Mutating a minibinder against a GIY-YIG nuclease family protein

The target was a GIY-YIG nuclease family protein.

Target sequence: MVYYVYILQCSDNSLYTGITTDLKRRISEHNHSEKGAKYTKIRRPVRLVYNEEHTDRSSASKREYEIKKLSRSEKLKIIKRRVDEI

Starting binder: NEEEAERLILKTVSYILEPKGTYVTRFIVKSLEAAYDPLVRRVMRRKAREYLELSIGEKVPNLPIEFKVKKIKNGATVLAKIRLPQ

Co-folded model of the target and the binder:
Amino acid sequence: MVYYVYILQCSDNSLYTGITTDLKRRISEHNHSEKGAKYTKIRRPVRLVYNEEHTDRSSASKREYEIKKLSRSEKLKIIKRRVDEI
Amino acid sequence: NEEEAERLILKTVSYILEPKGTYVTRFIVKSLEAAYDPLVRRVMRRKAREYLELSIGEKVPNLPIEFKVKKIKNGATVLAKIRLPQ
């Protein structure tokens, strides 16, 4: 089973970090459903700008917590990579 | 089979490269041989296109995918790069 740690860019250019087992369903919920997060409901539309696959919930949860503690500038470094940063 | 091929993919991360217009999914695979395995490549193409389509909110089944492979000490990195038309 795959757990996704993801970052959404919201309409106000803020960043939202979440975890899910179904990216397509969760992004649809964020954009169209009452099951979306309060934060993203008032900042629609949102789009996927980063995702990271994990094979277990524990590693995904630790990573989500890590990312949530980062500043906006630090999150942007994760999302935007330059070609030569391989 | 694809399930066995997918187990050769150890890490998957997707993000946007600068300058804009290129979407990247980066894989860590178990070996250089795995990086060129046709079944592994099919899985990587499917994931790369799926994540791009989730990010942009539309299907792009015919955009070509460019692979870049680099050997590392414990496997290989594979970049699946998709350029969006202007």

All structures and binding outcomes here were predicted rather than measured, and experiments could tell a different story.

The first mutant carried T12→N and came out far behind its parent, the starting binder, in the prediction. T12, on the binder's first strand, had rested against target E53 and shared a backbone hydrogen bond with it. Asparagine still touched and hydrogen-bonded to E53, but the backbone pairing was gone, as was a hydrogen bond from binder S55 to target R47. Threonine's branched side chain favors an extended strand, which asparagine may have supported less well.

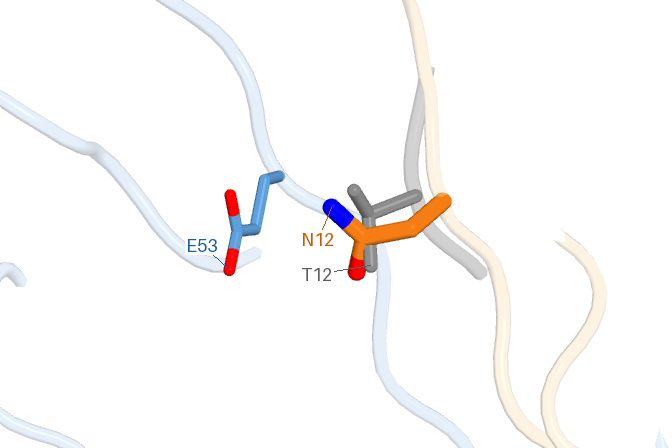
T12→N beside target E53, with the old side chain in gray, the new one in orange and the target in blue. Only one of the repeated predictions is pictured each time, with dashes for its possible hydrogen bonds; the text goes by what most predictions agree on, which may be fewer bonds.

Together, E18→W and Y51→T were predicted to weaken binding. In a binder loop, tryptophan settled against target K80, which E18 had only grazed. On the binder's third helix, Y51 had lain against target Y4, L23 and N51 and hydrogen-bonded to E53, whereas the short threonine scarcely reached L48 and N51. Binder S14 and S55 also lost hydrogen bonds. Removal of the ring was the likelier cause, although the two mutations were not separated.

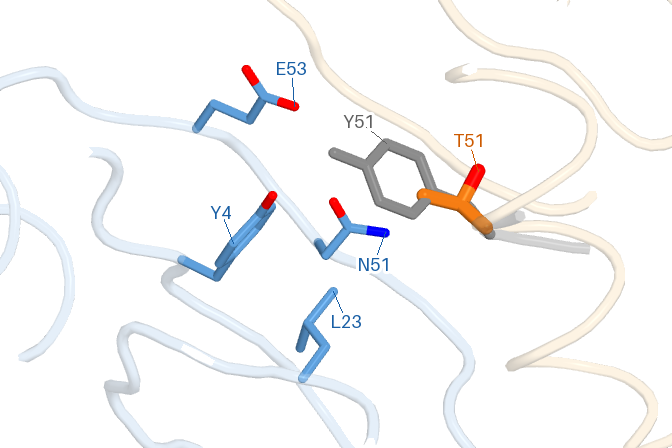
Y51→T with target Y4, L23, N51 and E53.

With Y51→E, predicted affinity decreased sharply. The mutant could not be placed reliably on the target, so there were no new contacts to interpret. The parent's structure suggested a reason: glutamate would put a negative charge where the ring had met target Y4 and L23, close to the acidic E53.

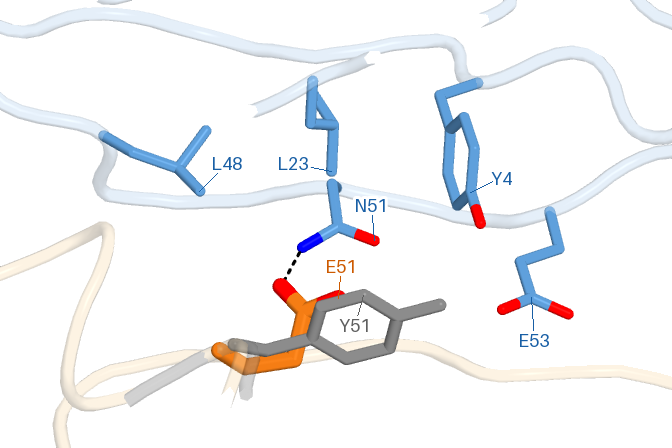
Y51→E with target Y4, L23, L48, N51 and E53.

The mutant combining S14→E and E18→K was a much poorer predicted binder. S14, on the binder's first strand, had held target N51 through backbone pairing and a further hydrogen bond, while binder E18 had brushed target K80. No trustworthy complex emerged for the mutant. Glutamate may have crowded the paired strands, or lysine may have been repelled by K80, but neither could be singled out.

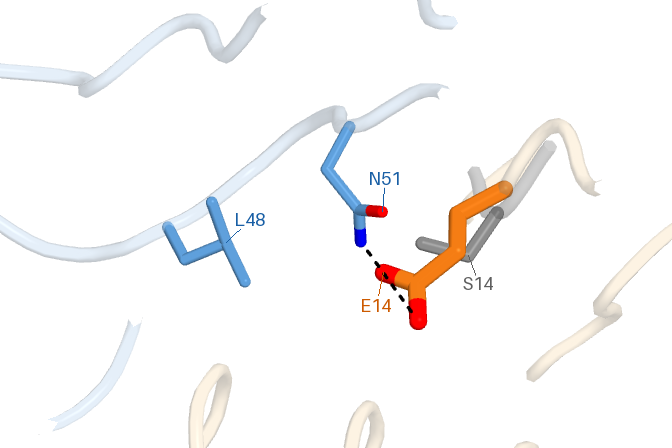
S14→E with target L48 and N51.

T12→N paired with S55→M came out behind in the prediction. S55, on the binder's third helix, had hydrogen-bonded to target R47 and the backbone of L48. Methionine, which has no hydroxyl, kept only the packing against L48, and binder S14, I16 and Y51 lost contacts too. This time binder N12 retained its backbone pairing with target E53. Because T12→N alone had fared worse, the decrease could not be pinned on methionine.

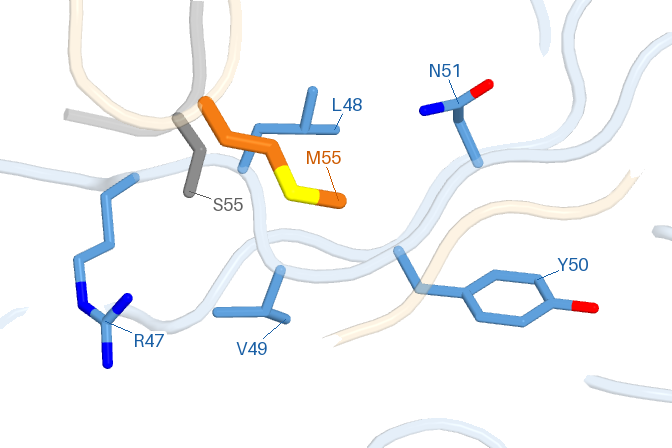
S55→M with target R47, L48, V49, Y50 and N51.

G57→L was predicted to strengthen binding, and this mutant became the parent. The glycine, in the loop after the binder's third helix, had made no lasting contact. Leucine reached target R47, whose long side chain offers a hydrocarbon surface below its charged tip. Nearby, binder L54 gained packing and a backbone hydrogen bond with target L48, suggesting that the new contact also helped seat the end of the helix.

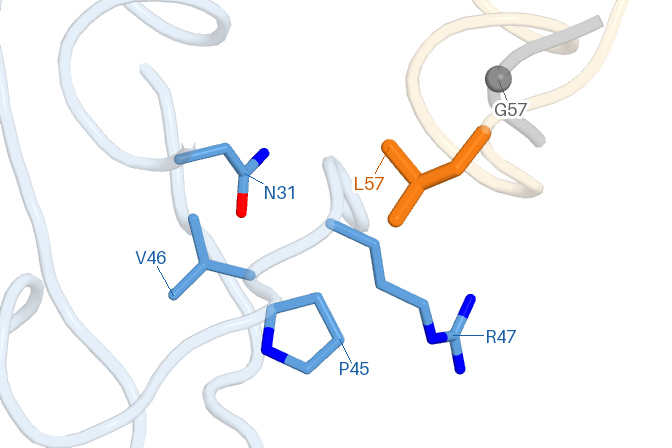
G57→L with target N31, P45, V46 and R47.

I16→A gave a poorer predicted binder than the new parent. On the binder's first strand, I16 had leaned on target V49 and made backbone hydrogen bonds with I79 and R81. Alanine kept only the bond to R81. Binder Y51 also shifted, leaving target Y4, L23 and E53 for L48 and V49. A methyl group was probably too small to cover V49 and hold this part of the strand in place.

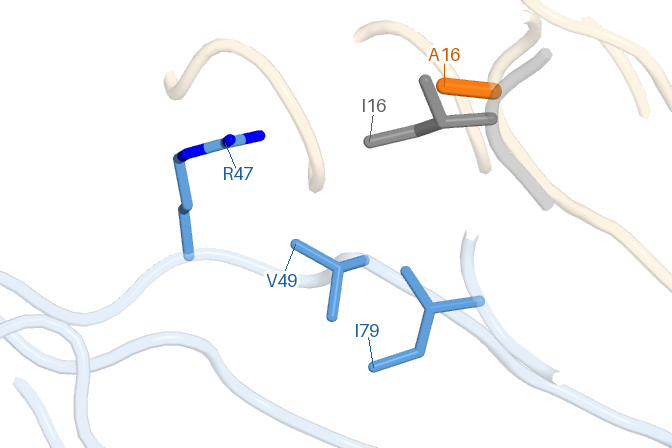
I16→A with target R47, V49 and I79.

At the same position, I16→F caused a large decrease in predicted affinity. Phenylalanine only skimmed target R47, I79, K80 and R81, giving up both the V49 contact and the backbone bonds. Binder S55 also lost its hydrogen bond to target R47. Taken with the alanine result, this suggested that the site depended on isoleucine's size and branched shape as well as its hydrophobicity.

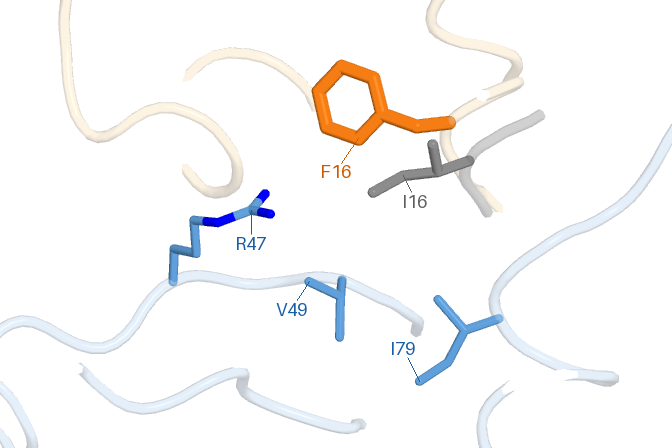
I16→F with target R47, V49 and I79.

E50→M came out ahead in the prediction and joined G57→L in the parent. Neither residue at this position on the binder's third helix touched the target consistently, so direct contacts did not explain the gain. Elsewhere, binder S14 gained a hydrogen bond to the backbone of target N51, and binder E18 formed backbone bonds with target R81 and V83, while binder L79 left target I86. The benefit may have been indirect.

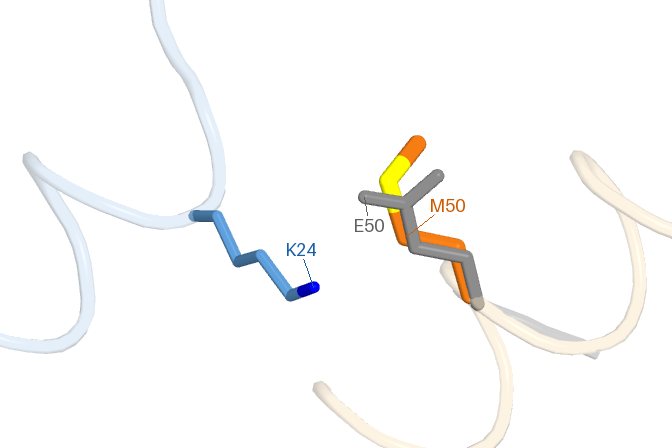
E50→M with target K24.

Y15→F left predicted affinity about the same, and the parent was retained. On the binder's first strand, phenylalanine kept the contact that tyrosine had made with target R81, and both it and binder L17 picked up target I86. The hydroxyl therefore seemed dispensable, and the added contacts with the target's tail brought no evident benefit.

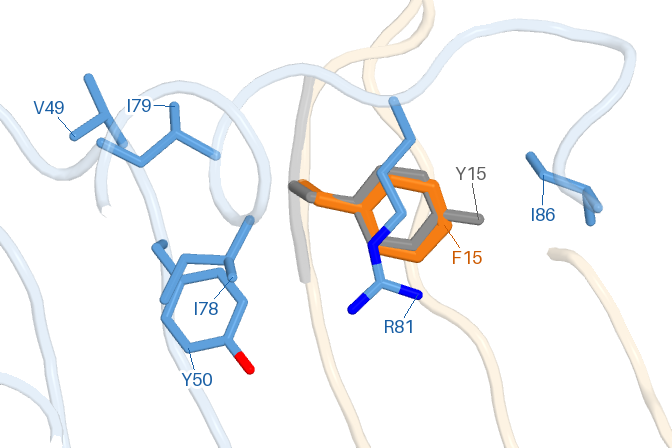
Y15→F with target residues including Y50, I79, R81 and I86.

K47→H was predicted to weaken binding greatly. From the binder's third helix, K47 had formed a salt bridge with target E53, and histidine replaced it with a hydrogen bond. Histidine is shorter and mostly uncharged at neutral pH, so the result pointed to a need for a positive charge with enough reach to meet E53.

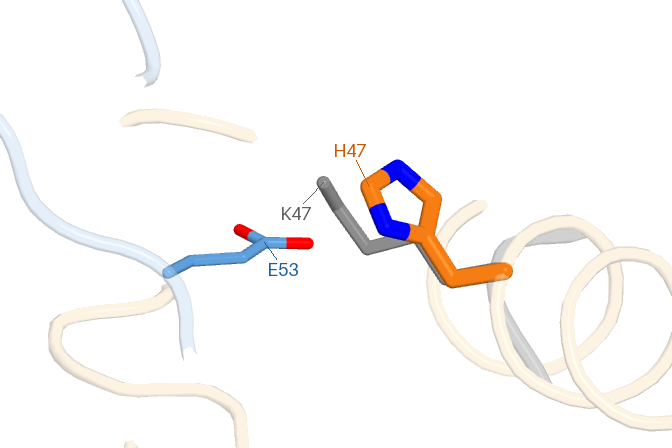
K47→H with target E53.

A mutant with V13→H and I16→Y, both on the binder's first strand, fell far behind in the prediction. V13 had sat against target Y50, whereas histidine lay against E52. Tyrosine preserved the backbone bonds with target I79 and R81 but lost the packing on V49, as alanine and phenylalanine had. Both mutations thus removed a hydrophobic contact, and either could have contributed.

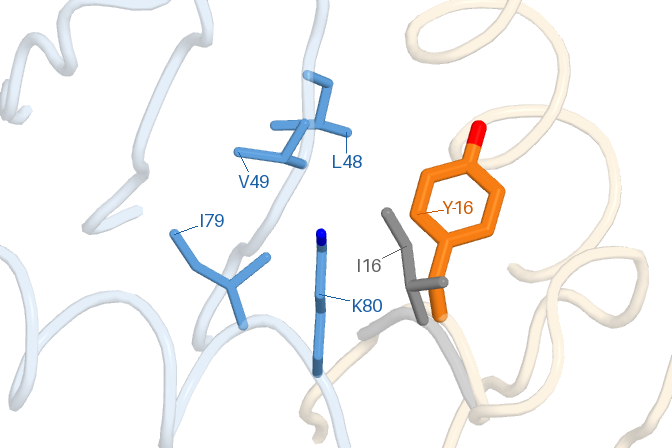
I16→Y with target L48, V49, I79 and K80.

Predicted affinity increased with L17→D and T77→I, and both were carried into the parent. L17, on the binder's first strand, had contacted target R81, R82 and V83, whereas aspartate had no stable partner. On the binder's fourth strand, I77 just reached target E85, where threonine had made no steady contact. The neighbors of D17 rearranged: binder I16 moved a backbone bond from target I79 to V49, binder Y15 moved from target R81 to I79, and binder V13 gained target E52. Releasing the target's tail may have let the strands pair further, although neither mutation was tested alone.

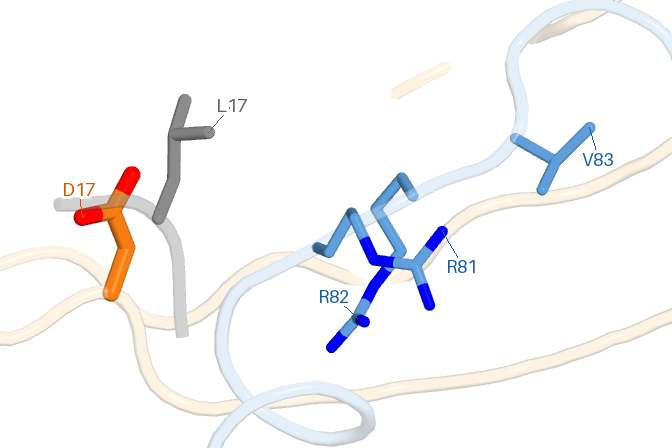
L17→D with target R81, R82 and V83.

L54→W produced a far poorer predicted binder. L54, on the binder's third helix, had nestled among target L23, K24, I27 and L48, with a backbone hydrogen bond to L48. Tryptophan contacted Y4, L23 and K24 but lost I27 and L48, and binder Y51 came away from target L23 and L48. The bulky indole probably did not fit the space between the target's helix and strand, and so disturbed its neighbor.

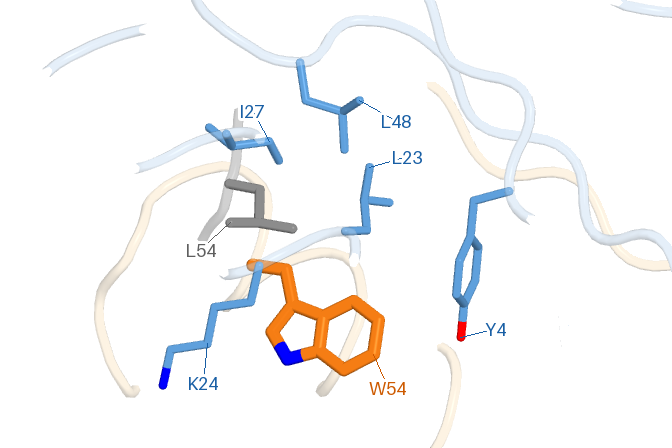
L54→W with target Y4, L23, K24, I27 and L48.

Y51→F together with the reversion I77→T came out about level in the prediction, and neither was kept. Binder Y51 had contacted target Y4, L23, L48 and N51 and hydrogen-bonded to E53. Phenylalanine instead lay along target L48, V49 and Y50, while binder T77 lightly touched target I86. Binder I16 lost its backbone bond to target V49. Unless the mutations offset each other, the ring at position 51 mattered more than its hydroxyl, and isoleucine at 77 was not essential.

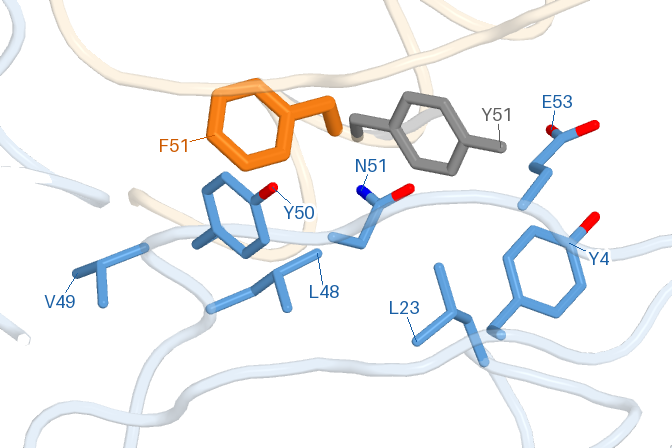
Y51→F with target Y4, L23, L48, V49, Y50, N51 and E53.

R26→Y made no appreciable difference to predicted binding and was not adopted. On the binder's second strand, arginine had been in marginal contact with target R82. Tyrosine rested on target I86, while binder Y15 lost target I79. As with Y15→F, reaching the end of the target's tail appeared to offer little.

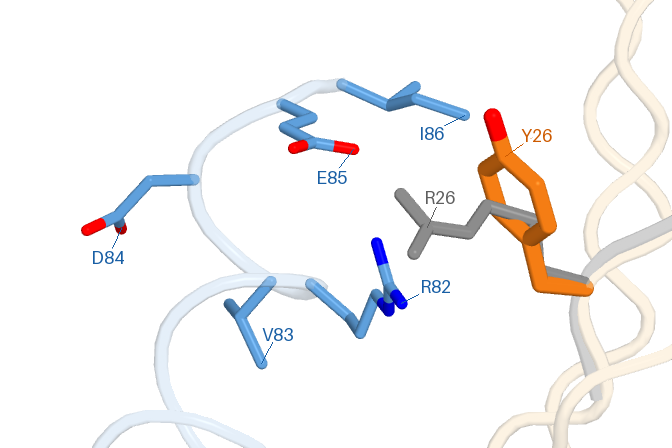
R26→Y with target R82, V83, D84, E85 and I86.

With I72→T, predicted affinity was essentially unchanged, and the parent stayed as it was. This binder loop position made no persistent target contact with either side chain, which probably explained why it tolerated a smaller, more polar residue.

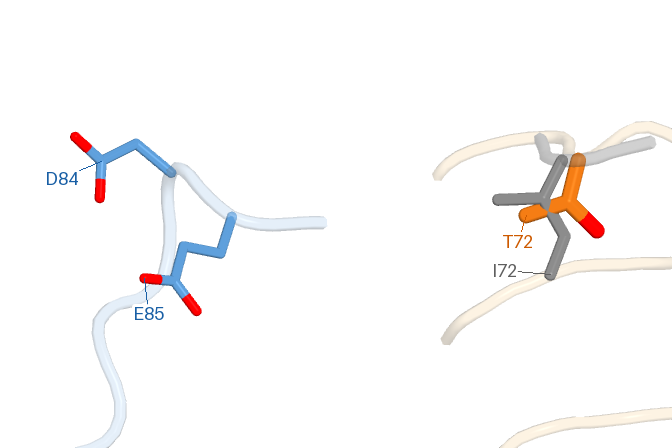
I72→T with target D84 and E85.

The best design carried L17→D, E50→M, G57→L and T77→I. It was a far better predicted binder than the starting design, and its interface was modelled with confidence.

Final binder: NEEEAERLILKTVSYIDEPKGTYVTRFIVKSLEAAYDPLVRRVMRRKARMYLELSILEKVPNLPIEFKVKKIKNGAIVLAKIRLPQ

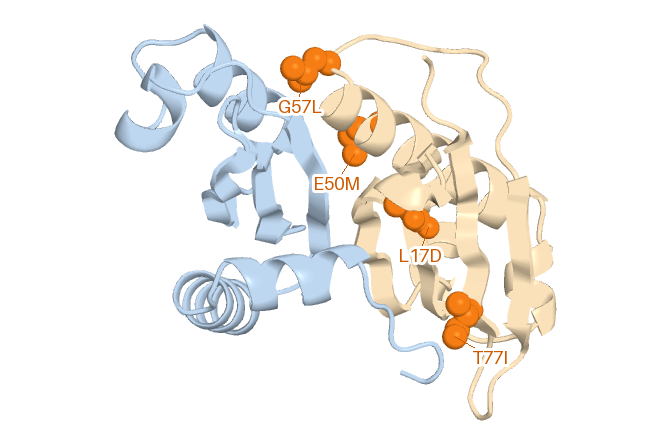
The final complex, with the target in pale blue, the binder in pale orange and the side chains that differ from the start as orange spheres.

Overall, the predictions favored a binder whose first strand paired with the target's, through backbone bonds from binder T12, S14 and I16 to target E53, N51 and V49, respectively. Threonine was preferred to asparagine at 12, and isoleucine to smaller or aromatic residues at 16, while either tyrosine or phenylalanine served at 15. Valine at 13 and a small serine at 14 also looked worth keeping, though they were changed only in double mutants.

On the binder's third helix, the predictions favored a long, positive side chain at 47 for target E53, an aromatic ring at 51, and leucine at 54 against target L23, K24, I27 and L48. Binder S55 supplied hydrogen bonds to target R47 and L48, although their worth was never isolated. Methionine was preferred to glutamate at binder position 50, which touched target K24 in the final complex, and leucine to glycine at loop position 57, beside target R47. Extra contacts with the target's tail earned little. The changes to avoid, according to the predictions, were removing the charge at binder position 47, losing the ring at 51, shrinking I16, and forcing aromatic bulk into position 16 or 54.